The target is the F5/8 type C domain-containing protein from Diacronema lutheri; the stretch modelled here may be only one domain of it. The binder is a nanobody, a single antibody domain of 115 residues. Residues in both chains are numbered sequentially along the sequences shown, so binder positions do not follow an antibody numbering scheme.

Target sequence: MSDNLASAENGGQALIATSWDQAHPPEHAIDGDDATFWVTTGMFPQELVVTLPASSAVARVMLRSVGIRRISIHACPTEQPGAYDTVLPETEIADGAGSRQSEVFTVKMEAVRHVKLVIHAGWDHFVAVNDIRLDGRKLD

Starting nanobody: QVQLVESGGGLVQAGGSLRLSCAASGFTFDIAIYYWYRQAPGKEREWVAAIFPSSGRTEYADSVKGRFTISRDNAKNTVYLQMNSLKPEDTAVYYCYVLSGDTYWGQGTQVTVSA

Co-folded model of the target and the binder:
Amino acid sequence: MSDNLASAENGGQALIATSWDQAHPPEHAIDGDDATFWVTTGMFPQELVVTLPASSAVARVMLRSVGIRRISIHACPTEQPGAYDTVLPETEIADGAGSRQSEVFTVKMEAVRHVKLVIHAGWDHFVAVNDIRLDGRKLD
Amino acid sequence: QVQLVESGGGLVQAGGSLRLSCAASGFTFDIAIYYWYRQAPGKEREWVAAIFPSSGRTEYADSVKGRFTISRDNAKNTVYLQMNSLKPEDTAVYYCYVLSGDTYWGQGTQVTVSA
């Protein structure tokens, strides 16, 4: 709650993004600044992988975005990326109608190292992620 | 206050050209992503083109590639859509749309292409 497990300040990394613009790279989704964003520049689906510095339990994913219509969330527990398990099935997000989307997803990630966001469709042709927060705790 | 004002629409014969302008204010112009969308009566909004703040990067819908060119003039805070070889199917209201943290729509400008 007080700390975002995914934030760059806490050691999170935006490891993989399938597309971006140089002014709006994937790191903007985890920098803690809601005024910055990652923007997609290619055809759907688009993916963003956030890597945590330590295995963690995550109970909530909080998303601020623009134009996302359909999303799923997947988790990988291993230090090197491998098989991902679905933790949020394809879910439609309401059109923000000129405003940012703000969603809180309750999830059950008992031990995760990599979280993959899959954007399947958008209300816009290109979409943006302003902020991803992973609420939970590091495992020892 | 964010404002997007489109201009340059009108009536033109098939094969003709028009240049649309979108004058922008109230946000940081040079890092924004600009889009043109269009909407014909009774149809859904259709993406036409995008220009990203990285140098020269533009993208186009397949239906307009080779005929339309999006560009920007940072000194004038203005985005353009040069539309060449116009077809009746291009008839629509054209909207400027910007992403700069949040999103904003212009009021639209009518383009009508007669056969």

In its modelled pose, the starting design uses all three CDR loops and part of its framework. In CDR1, binder I33 lies against target H24, F37 and V39, while binder Y35 meets target F126. In CDR2, binder F52 touches target D21, T41 and F126, S54 hydrogen-bonds to D21, and R57 hydrogen-bonds to the backbone of T41. In CDR3, binder Y97 hydrogen-bonds to target D124, L99 rests against F37 and V66, and D102 forms a salt bridge with R100. Framework residue W47 covers target H125 and F126.

Structures and outcomes alike, whether gain, loss or no change, are computed estimates, not measurements. Each candidate is compared with the baseline, the best design so far.

Candidate 1

Now, when it comes to Y to V at position 35, S to R at position 54 and D to H at position 102, binding to the target is predicted to get much worse. The baseline stays. Before the change, binder Y35 touches target F126, S54 hydrogen-bonds to D21, and D102 pairs with R100. The model finds no reliable placement for the new side chains. One likely factor is that H lacks the firm negative charge with which D answers R100, but the three mutations are not separated.

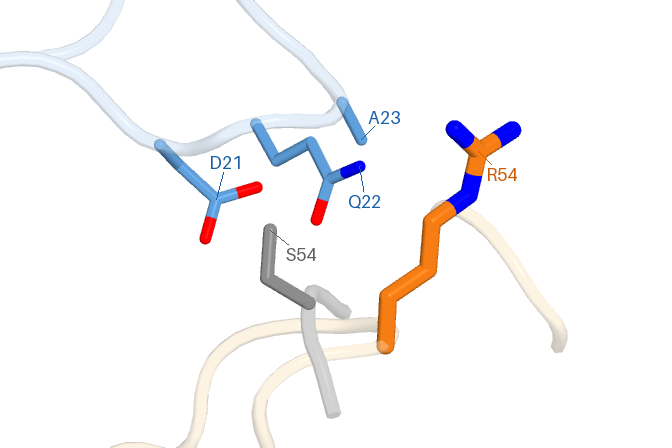
Close-up of S to R at position 54, with the old side chain in gray, the new one in orange and target residues D21, Q22 and A23 in blue. The close-ups each come from a single predicted structure, whose polar contacts are dashed; a bond that most other predictions lack is treated as absent in the text.

Candidate 2

If I to Y at position 33 and F to L at position 52 go ahead, the baseline is predicted to remain the better binder of the target, by a wide margin. Binder I33 sits among target H24, F37 and V39, and F52 spans D21, T41 and F126. Neither replacement settles into a dependable pose. Perhaps Y is too bulky and polar for the first site, while L gives up the aromatic ring at the second; the pair cannot be untangled.

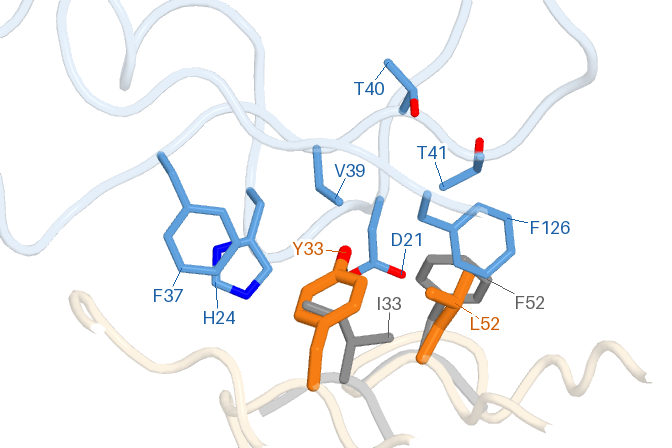
Close-up of I to Y at position 33 and F to L at position 52, with target residues D21, H24, F37, V39, T40, T41 and F126.

Candidate 3

Mutant with F to Y at position 52, S to N at position 54 and T to Y at position 103; target binding is predicted to diminish sharply. The baseline is unchanged. Binder F52 and S54 hold their CDR2 contacts around target D21, and T103 in CDR3 rests on V66. None of the three new residues is placed with confidence. The large Y at position 103 may crowd the site near V66, though either CDR2 mutation could equally be responsible.

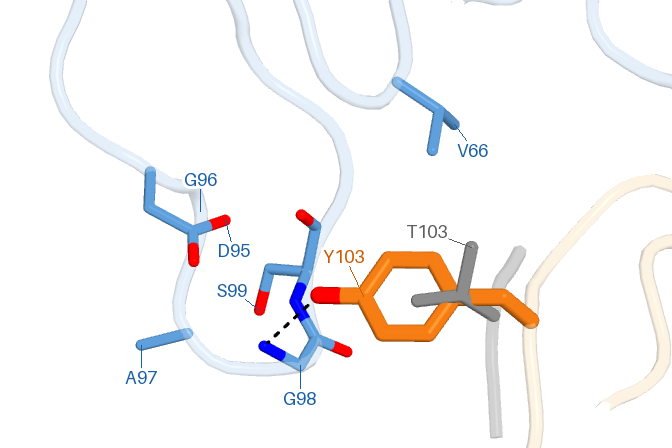
Close-up of T to Y at position 103, with target residues V66, D95, G96, A97, G98 and S99.

Candidate 4

Here's the takeaway for I to D at position 33 and G to I at position 101: binding is predicted to deteriorate badly. The baseline carries on. Binder I33 lies against target F37 and V39 as well as H24, while the backbone of G101 hydrogen-bonds to R100 and N130. The modelled interface is no longer dependable at either position. A charged D is a poor match for the nonpolar F37 and V39, which probably contributes, but the effect of I at position 101 is not isolated.

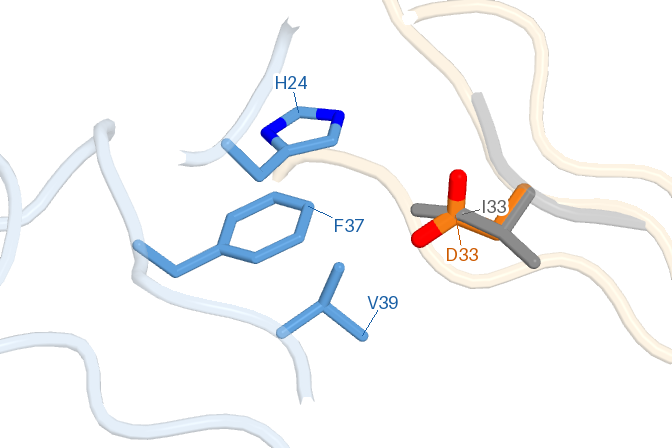
Close-up of I to D at position 33, the variant laid onto the earlier design's pose, with target residues H24, F37 and V39.

Candidate 5

The binder bearing R to Y at position 57 and D to G at position 102 is predicted to engage the target far less tightly than the baseline does. The baseline is kept. The side chain of binder R57 hydrogen-bonds to the backbone of target T41, and D102 forms the salt bridge with R100. Neither contact can be traced reliably in the variant. G has no side chain with which to answer the charge of R100, a plausible part of the loss; the share due to Y57 is unknown.

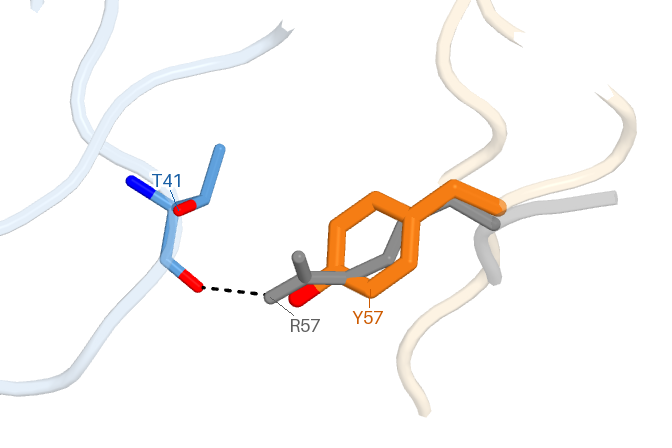
Close-up of R to Y at position 57, with target residue T41.

Candidate 6

Now, when it comes to I to V at position 33 and R to K at position 57, binding to the target is predicted to get better. Both mutations are carried forward into a new baseline. V33 makes only light contact with target H24, F37 and V39, and K57 merely grazes T41, without R57's hydrogen bond. Binder P53 gains contact with H24. Both swaps are conservative, one keeping a nonpolar side chain and the other a positive charge, but the listed contacts do not explain the gain, nor show which mutation brings it.

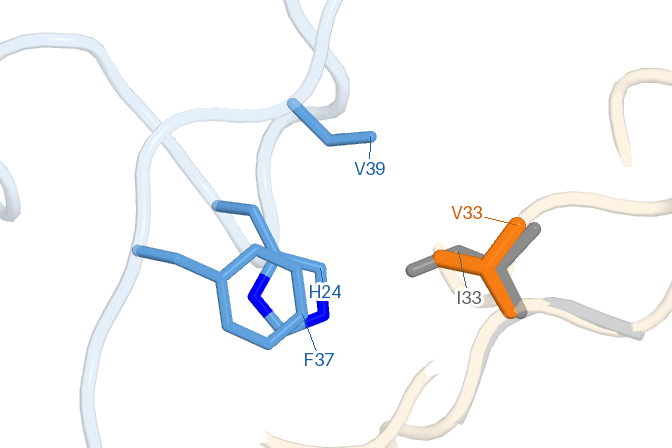
Close-up of I to V at position 33, with target residues H24, F37 and V39.

Candidate 7

If F to W at position 52 and P to T at position 53 go ahead, the baseline is predicted to remain the better binder of the target, and clearly so. In the baseline, binder F52 reaches target D21, V39, T41 and F126, while P53 touches D21, A23 and H24. With both residues replaced, the modelled pose cannot be trusted. W is aromatic like F but larger, so a poor fit is possible; the contacts cannot say whether W52 or T53 does the harm.

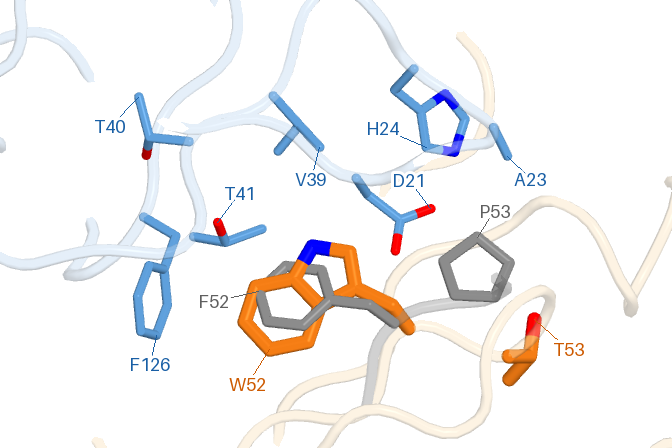
Close-up of F to W at position 52 and P to T at position 53, with target residues D21, A23, H24, V39, T40, T41 and F126.

Candidate 8

Mutant with I to R at position 31, V to L at position 33 and K to F at position 57; target binding is predicted to drop steeply. The baseline holds. Binder I31 hydrogen-bonds to target H24 through its backbone, V33 lightly meets H24, F37 and V39, and K57 brushes T41. All three positions lose a dependable pose. The added charge at position 31 and the lost charge at position 57 are both candidates for the cause, and nothing here separates them.

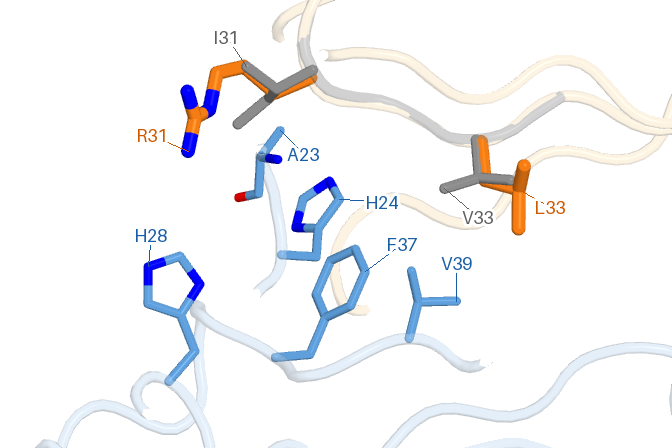
Close-up of I to R at position 31 and V to L at position 33, the variant laid onto the earlier design's pose, with target residues A23, H24, H28, F37 and V39.

Candidate 9

Here's the takeaway for Y to T at position 35, S to V at position 54 and Y to L at position 97: binding is predicted to deteriorate severely. The baseline remains. Binder S54 hydrogen-bonds to target D21 through both backbone and side chain, and its side chain also reaches the backbone of A23. Y35 lies against F126, and Y97 hydrogen-bonds to D124. The variant has no trustworthy interface. V and L cannot form side-chain hydrogen bonds, which likely hurts beside D21 and D124, though the mutations arrive together.

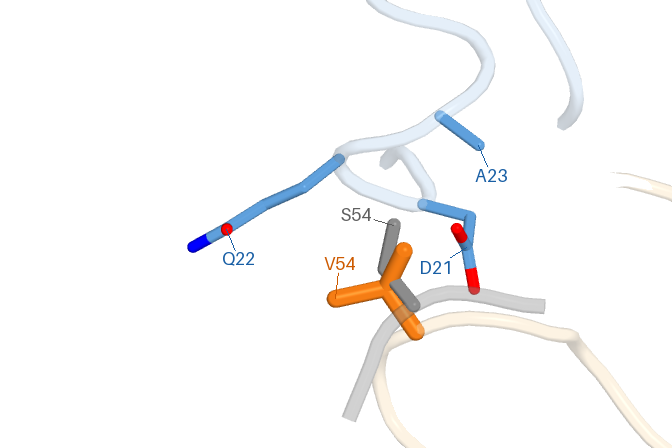
Close-up of S to V at position 54, with target residues D21, Q22 and A23.

Candidate 10

The binder bearing F to Y at position 52 and S to Y at position 54 is predicted to engage the target less tightly than the baseline does. The baseline stays in place. Here the pose is clear enough to read. Y52 keeps target D21 and T41 but loses V39 and F126; Y54 touches Q22 and A23 but has none of S54's hydrogen bonds. Binder W47 and A50 also leave F126. A new hydrogen bond from binder E59 to H125 does not make up the difference. The lost polar contacts with D21 probably matter.

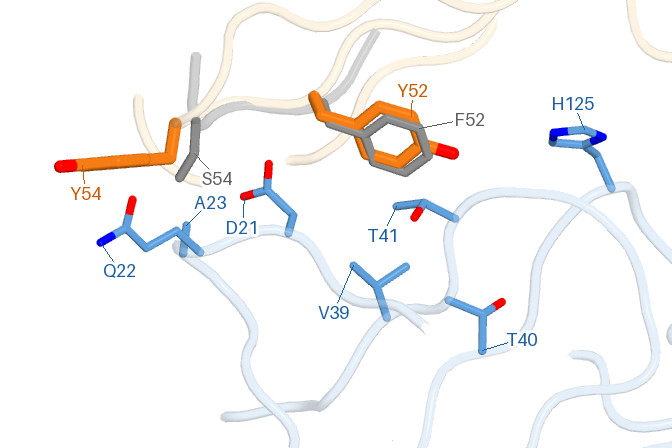
Close-up of F to Y at position 52 and S to Y at position 54, with target residues D21, Q22, A23, V39, T40, T41 and H125.

Candidate 11

Now, when it comes to Y to F at position 34, G to D at position 56 and S to T at position 100, binding to the target is predicted to get better. All three mutations join the baseline. Positions 34 and 56 have no lasting target contact before or after. T100 lightly touches target A35 as well as F37, where S100 reached only F37. Elsewhere, binder Y35 gains a hydrogen bond to the backbone of F126, while F52 leaves D21 and P53 leaves H24. These mixed changes do not settle which mutation helps.

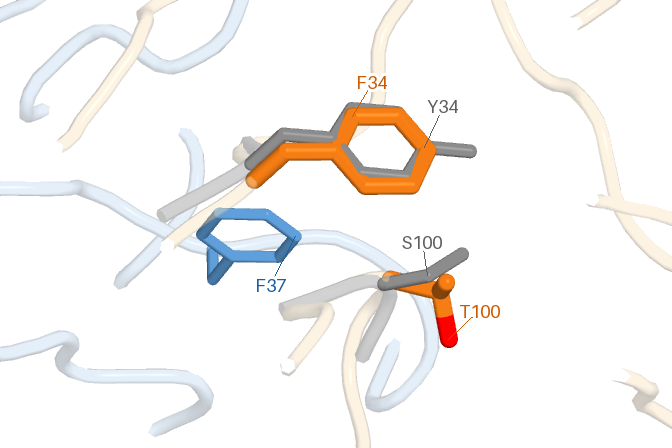
Close-up of S to T at position 100 and Y to F at position 34, with target residue F37.

Candidate 12

If F to M at position 52, P to E at position 53 and Y to L at position 97 go ahead, the baseline is predicted to remain much the better binder of the target. Binder F52 touches target T41 and F126, P53 meets D21, and Y97 hydrogen-bonds to D124. No replacement is held in a reliable pose. E53 would bring a negative charge close to the like-charged D21, a plausible source of repulsion, but M52 and L97 may contribute as well.

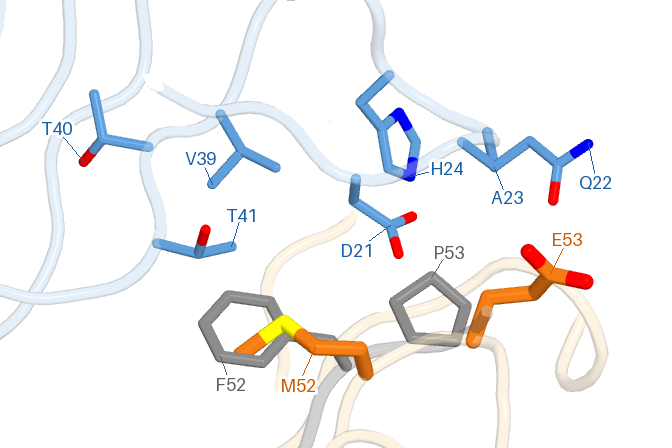
Close-up of F to M at position 52 and P to E at position 53, with target residues D21, Q22, A23, H24, V39, T40 and T41.

Candidate 13

Mutant with I to H at position 31, S to R at position 54 and T to H at position 100; target binding is predicted to diminish greatly. The baseline does not change. H31 keeps the backbone hydrogen bond to target H24. R54, however, loses every hydrogen bond that S54 made to D21 and A23, and only skims Q22. H100 keeps a faint contact with F37 but not A35. Binder W47 and A50 also separate from F126. The loss of S54's compact polar contacts is a likely factor, not a proven one.

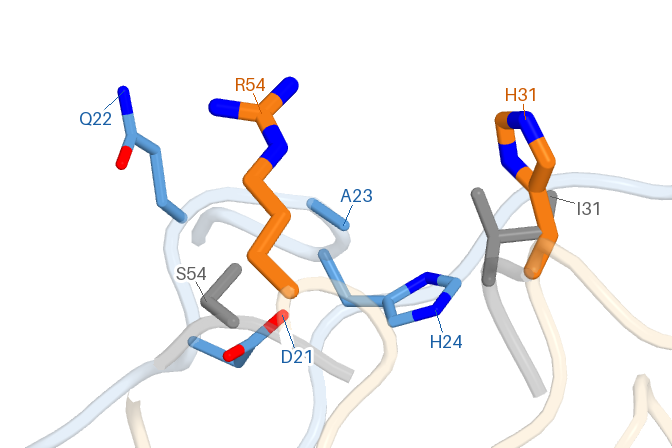
Close-up of S to R at position 54 and I to H at position 31, with target residues D21, Q22, A23 and H24.

Candidate 14

Here's the takeaway for Y to W at position 35 and T to N at position 100: binding is predicted to deteriorate. The baseline is retained. W35 still lies against target F126, but Y35's hydrogen bond to the F126 backbone is gone. N100 keeps the same light contacts with A35 and F37 as T100. Binder F52 regains D21, and L99 adds V39, yet the prediction still falls. The missing hydrogen bond may be part of the reason.

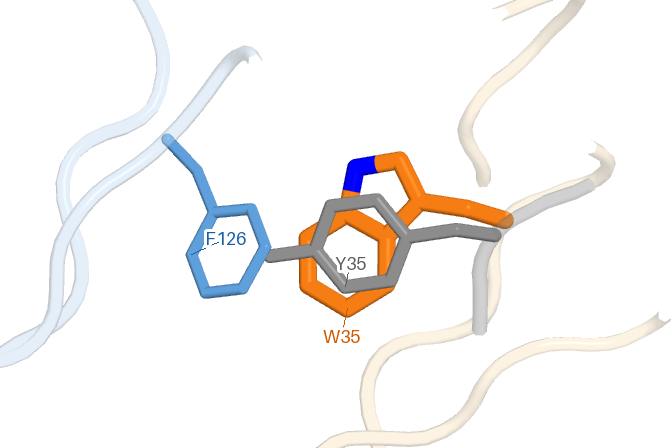
Close-up of Y to W at position 35, with target residue F126.

Candidate 15

The binder bearing L to M at position 99 and G to Y at position 101 is predicted to engage the target less tightly than the baseline does. The baseline goes on unaltered. M99 keeps L99's contacts with target F37, V66 and A128. Y101 adds contact with A35 and keeps the backbone hydrogen bond to R100, but loses the one to N130. Binder Y35 also loses its bond to the F126 backbone, while R45 gains a salt bridge with D124. The bulk of Y101 may disturb the close approach that G allows.

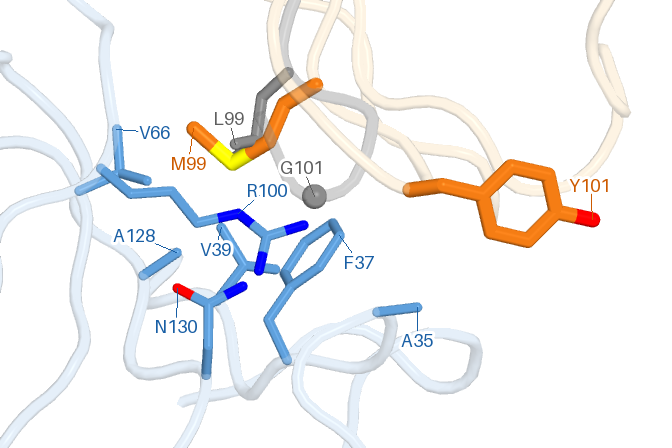
Close-up of L to M at position 99 and G to Y at position 101, with target residues A35, F37, V39, V66, R100, A128 and N130.

Candidate 16

Now, when it comes to S to N at position 55 and T to V at position 103, binding to the target is predicted to get better. Both mutations enter the baseline. Position 55 has no lasting target contact before or after. V103 gives up T103's hydrogen bond to the backbone of target G98 but lies against V66, G98 and S99. Binder F52 regains D21, and S54 adds a hydrogen bond to the Q22 backbone. Nonpolar V suits V66, which may help, although N55 is not ruled out as a contributor.

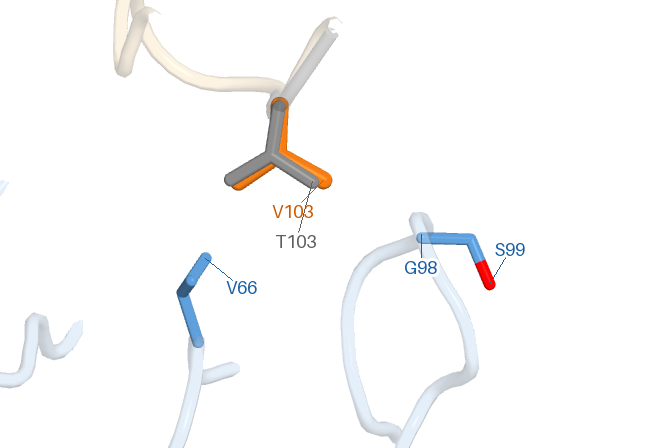
Close-up of T to V at position 103, with target residues V66, G98 and S99.

Candidate 17

If V to L at position 33, A to I at position 50 and P to K at position 53 go ahead, the baseline is predicted to remain the better binder of the target. L33 keeps target F37 and adds V39, I50 still touches F126, and K53 gains a backbone hydrogen bond to D21. But binder W47, F52 and E59 all lose F126. The added bulk may shift the binder away from that residue; which mutation is responsible stays open.

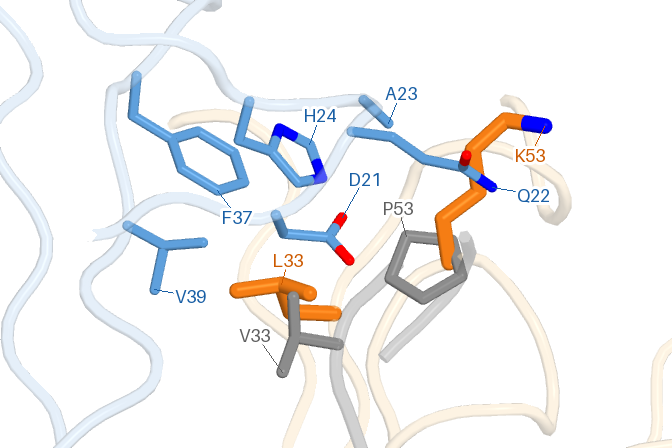
Close-up of V to L at position 33 and P to K at position 53, with target residues D21, Q22, A23, H24, F37 and V39.

The overall best

The best design is the baseline set by candidate 16, predicted to bind far better than the starting nanobody. Its modelled interface carries moderate confidence.

Final nanobody: QVQLVESGGGLVQAGGSLRLSCAASGFTFDIAVFYWYRQAPGKEREWVAAIFPSNDKTEYADSVKGRFTISRDNAKNTVYLQMNSLKPEDTAVYYCYVLTGDVYWGQGTQVTVSA

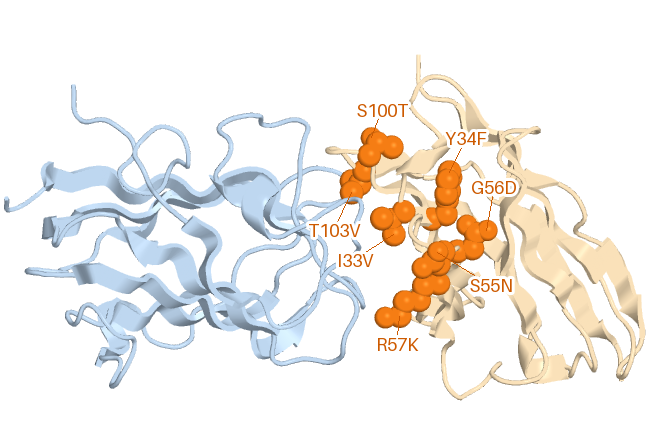
The whole final complex, with the target in pale blue, the binder in pale orange and the side chains that differ from the start as orange spheres.

What this target wants from a binder

The predictions favor a CDR2 that keeps F at position 52 against target D21, V39, T41 and F126, and S at position 54 for its hydrogen bonds around D21. Every replacement tried at either position comes in a losing combination. P at position 53 also fares best unchanged, and E there risks repelling D21.

In CDR1, position 33 favors a modest nonpolar side chain: V appears in a gain, while Y, D and L appear only in losses. Y at position 35 combines contact with F126 and a hydrogen bond to its backbone; V, T and W all accompany losses.

In CDR3, the predictions favor Y at position 97 for D124, acidic D at position 102 for R100, and G at position 101. Position 103 accepts compact V beside V66, but the one candidate with bulky Y there fails. Framework W47 was never varied, though its contact with F126 is lost in several weaker candidates.

What to avoid is charge or excess bulk against the nonpolar patch, and the loss of polar partners for D21, D124 and R100. Because every candidate combines mutations, these remain leanings, not isolated effects.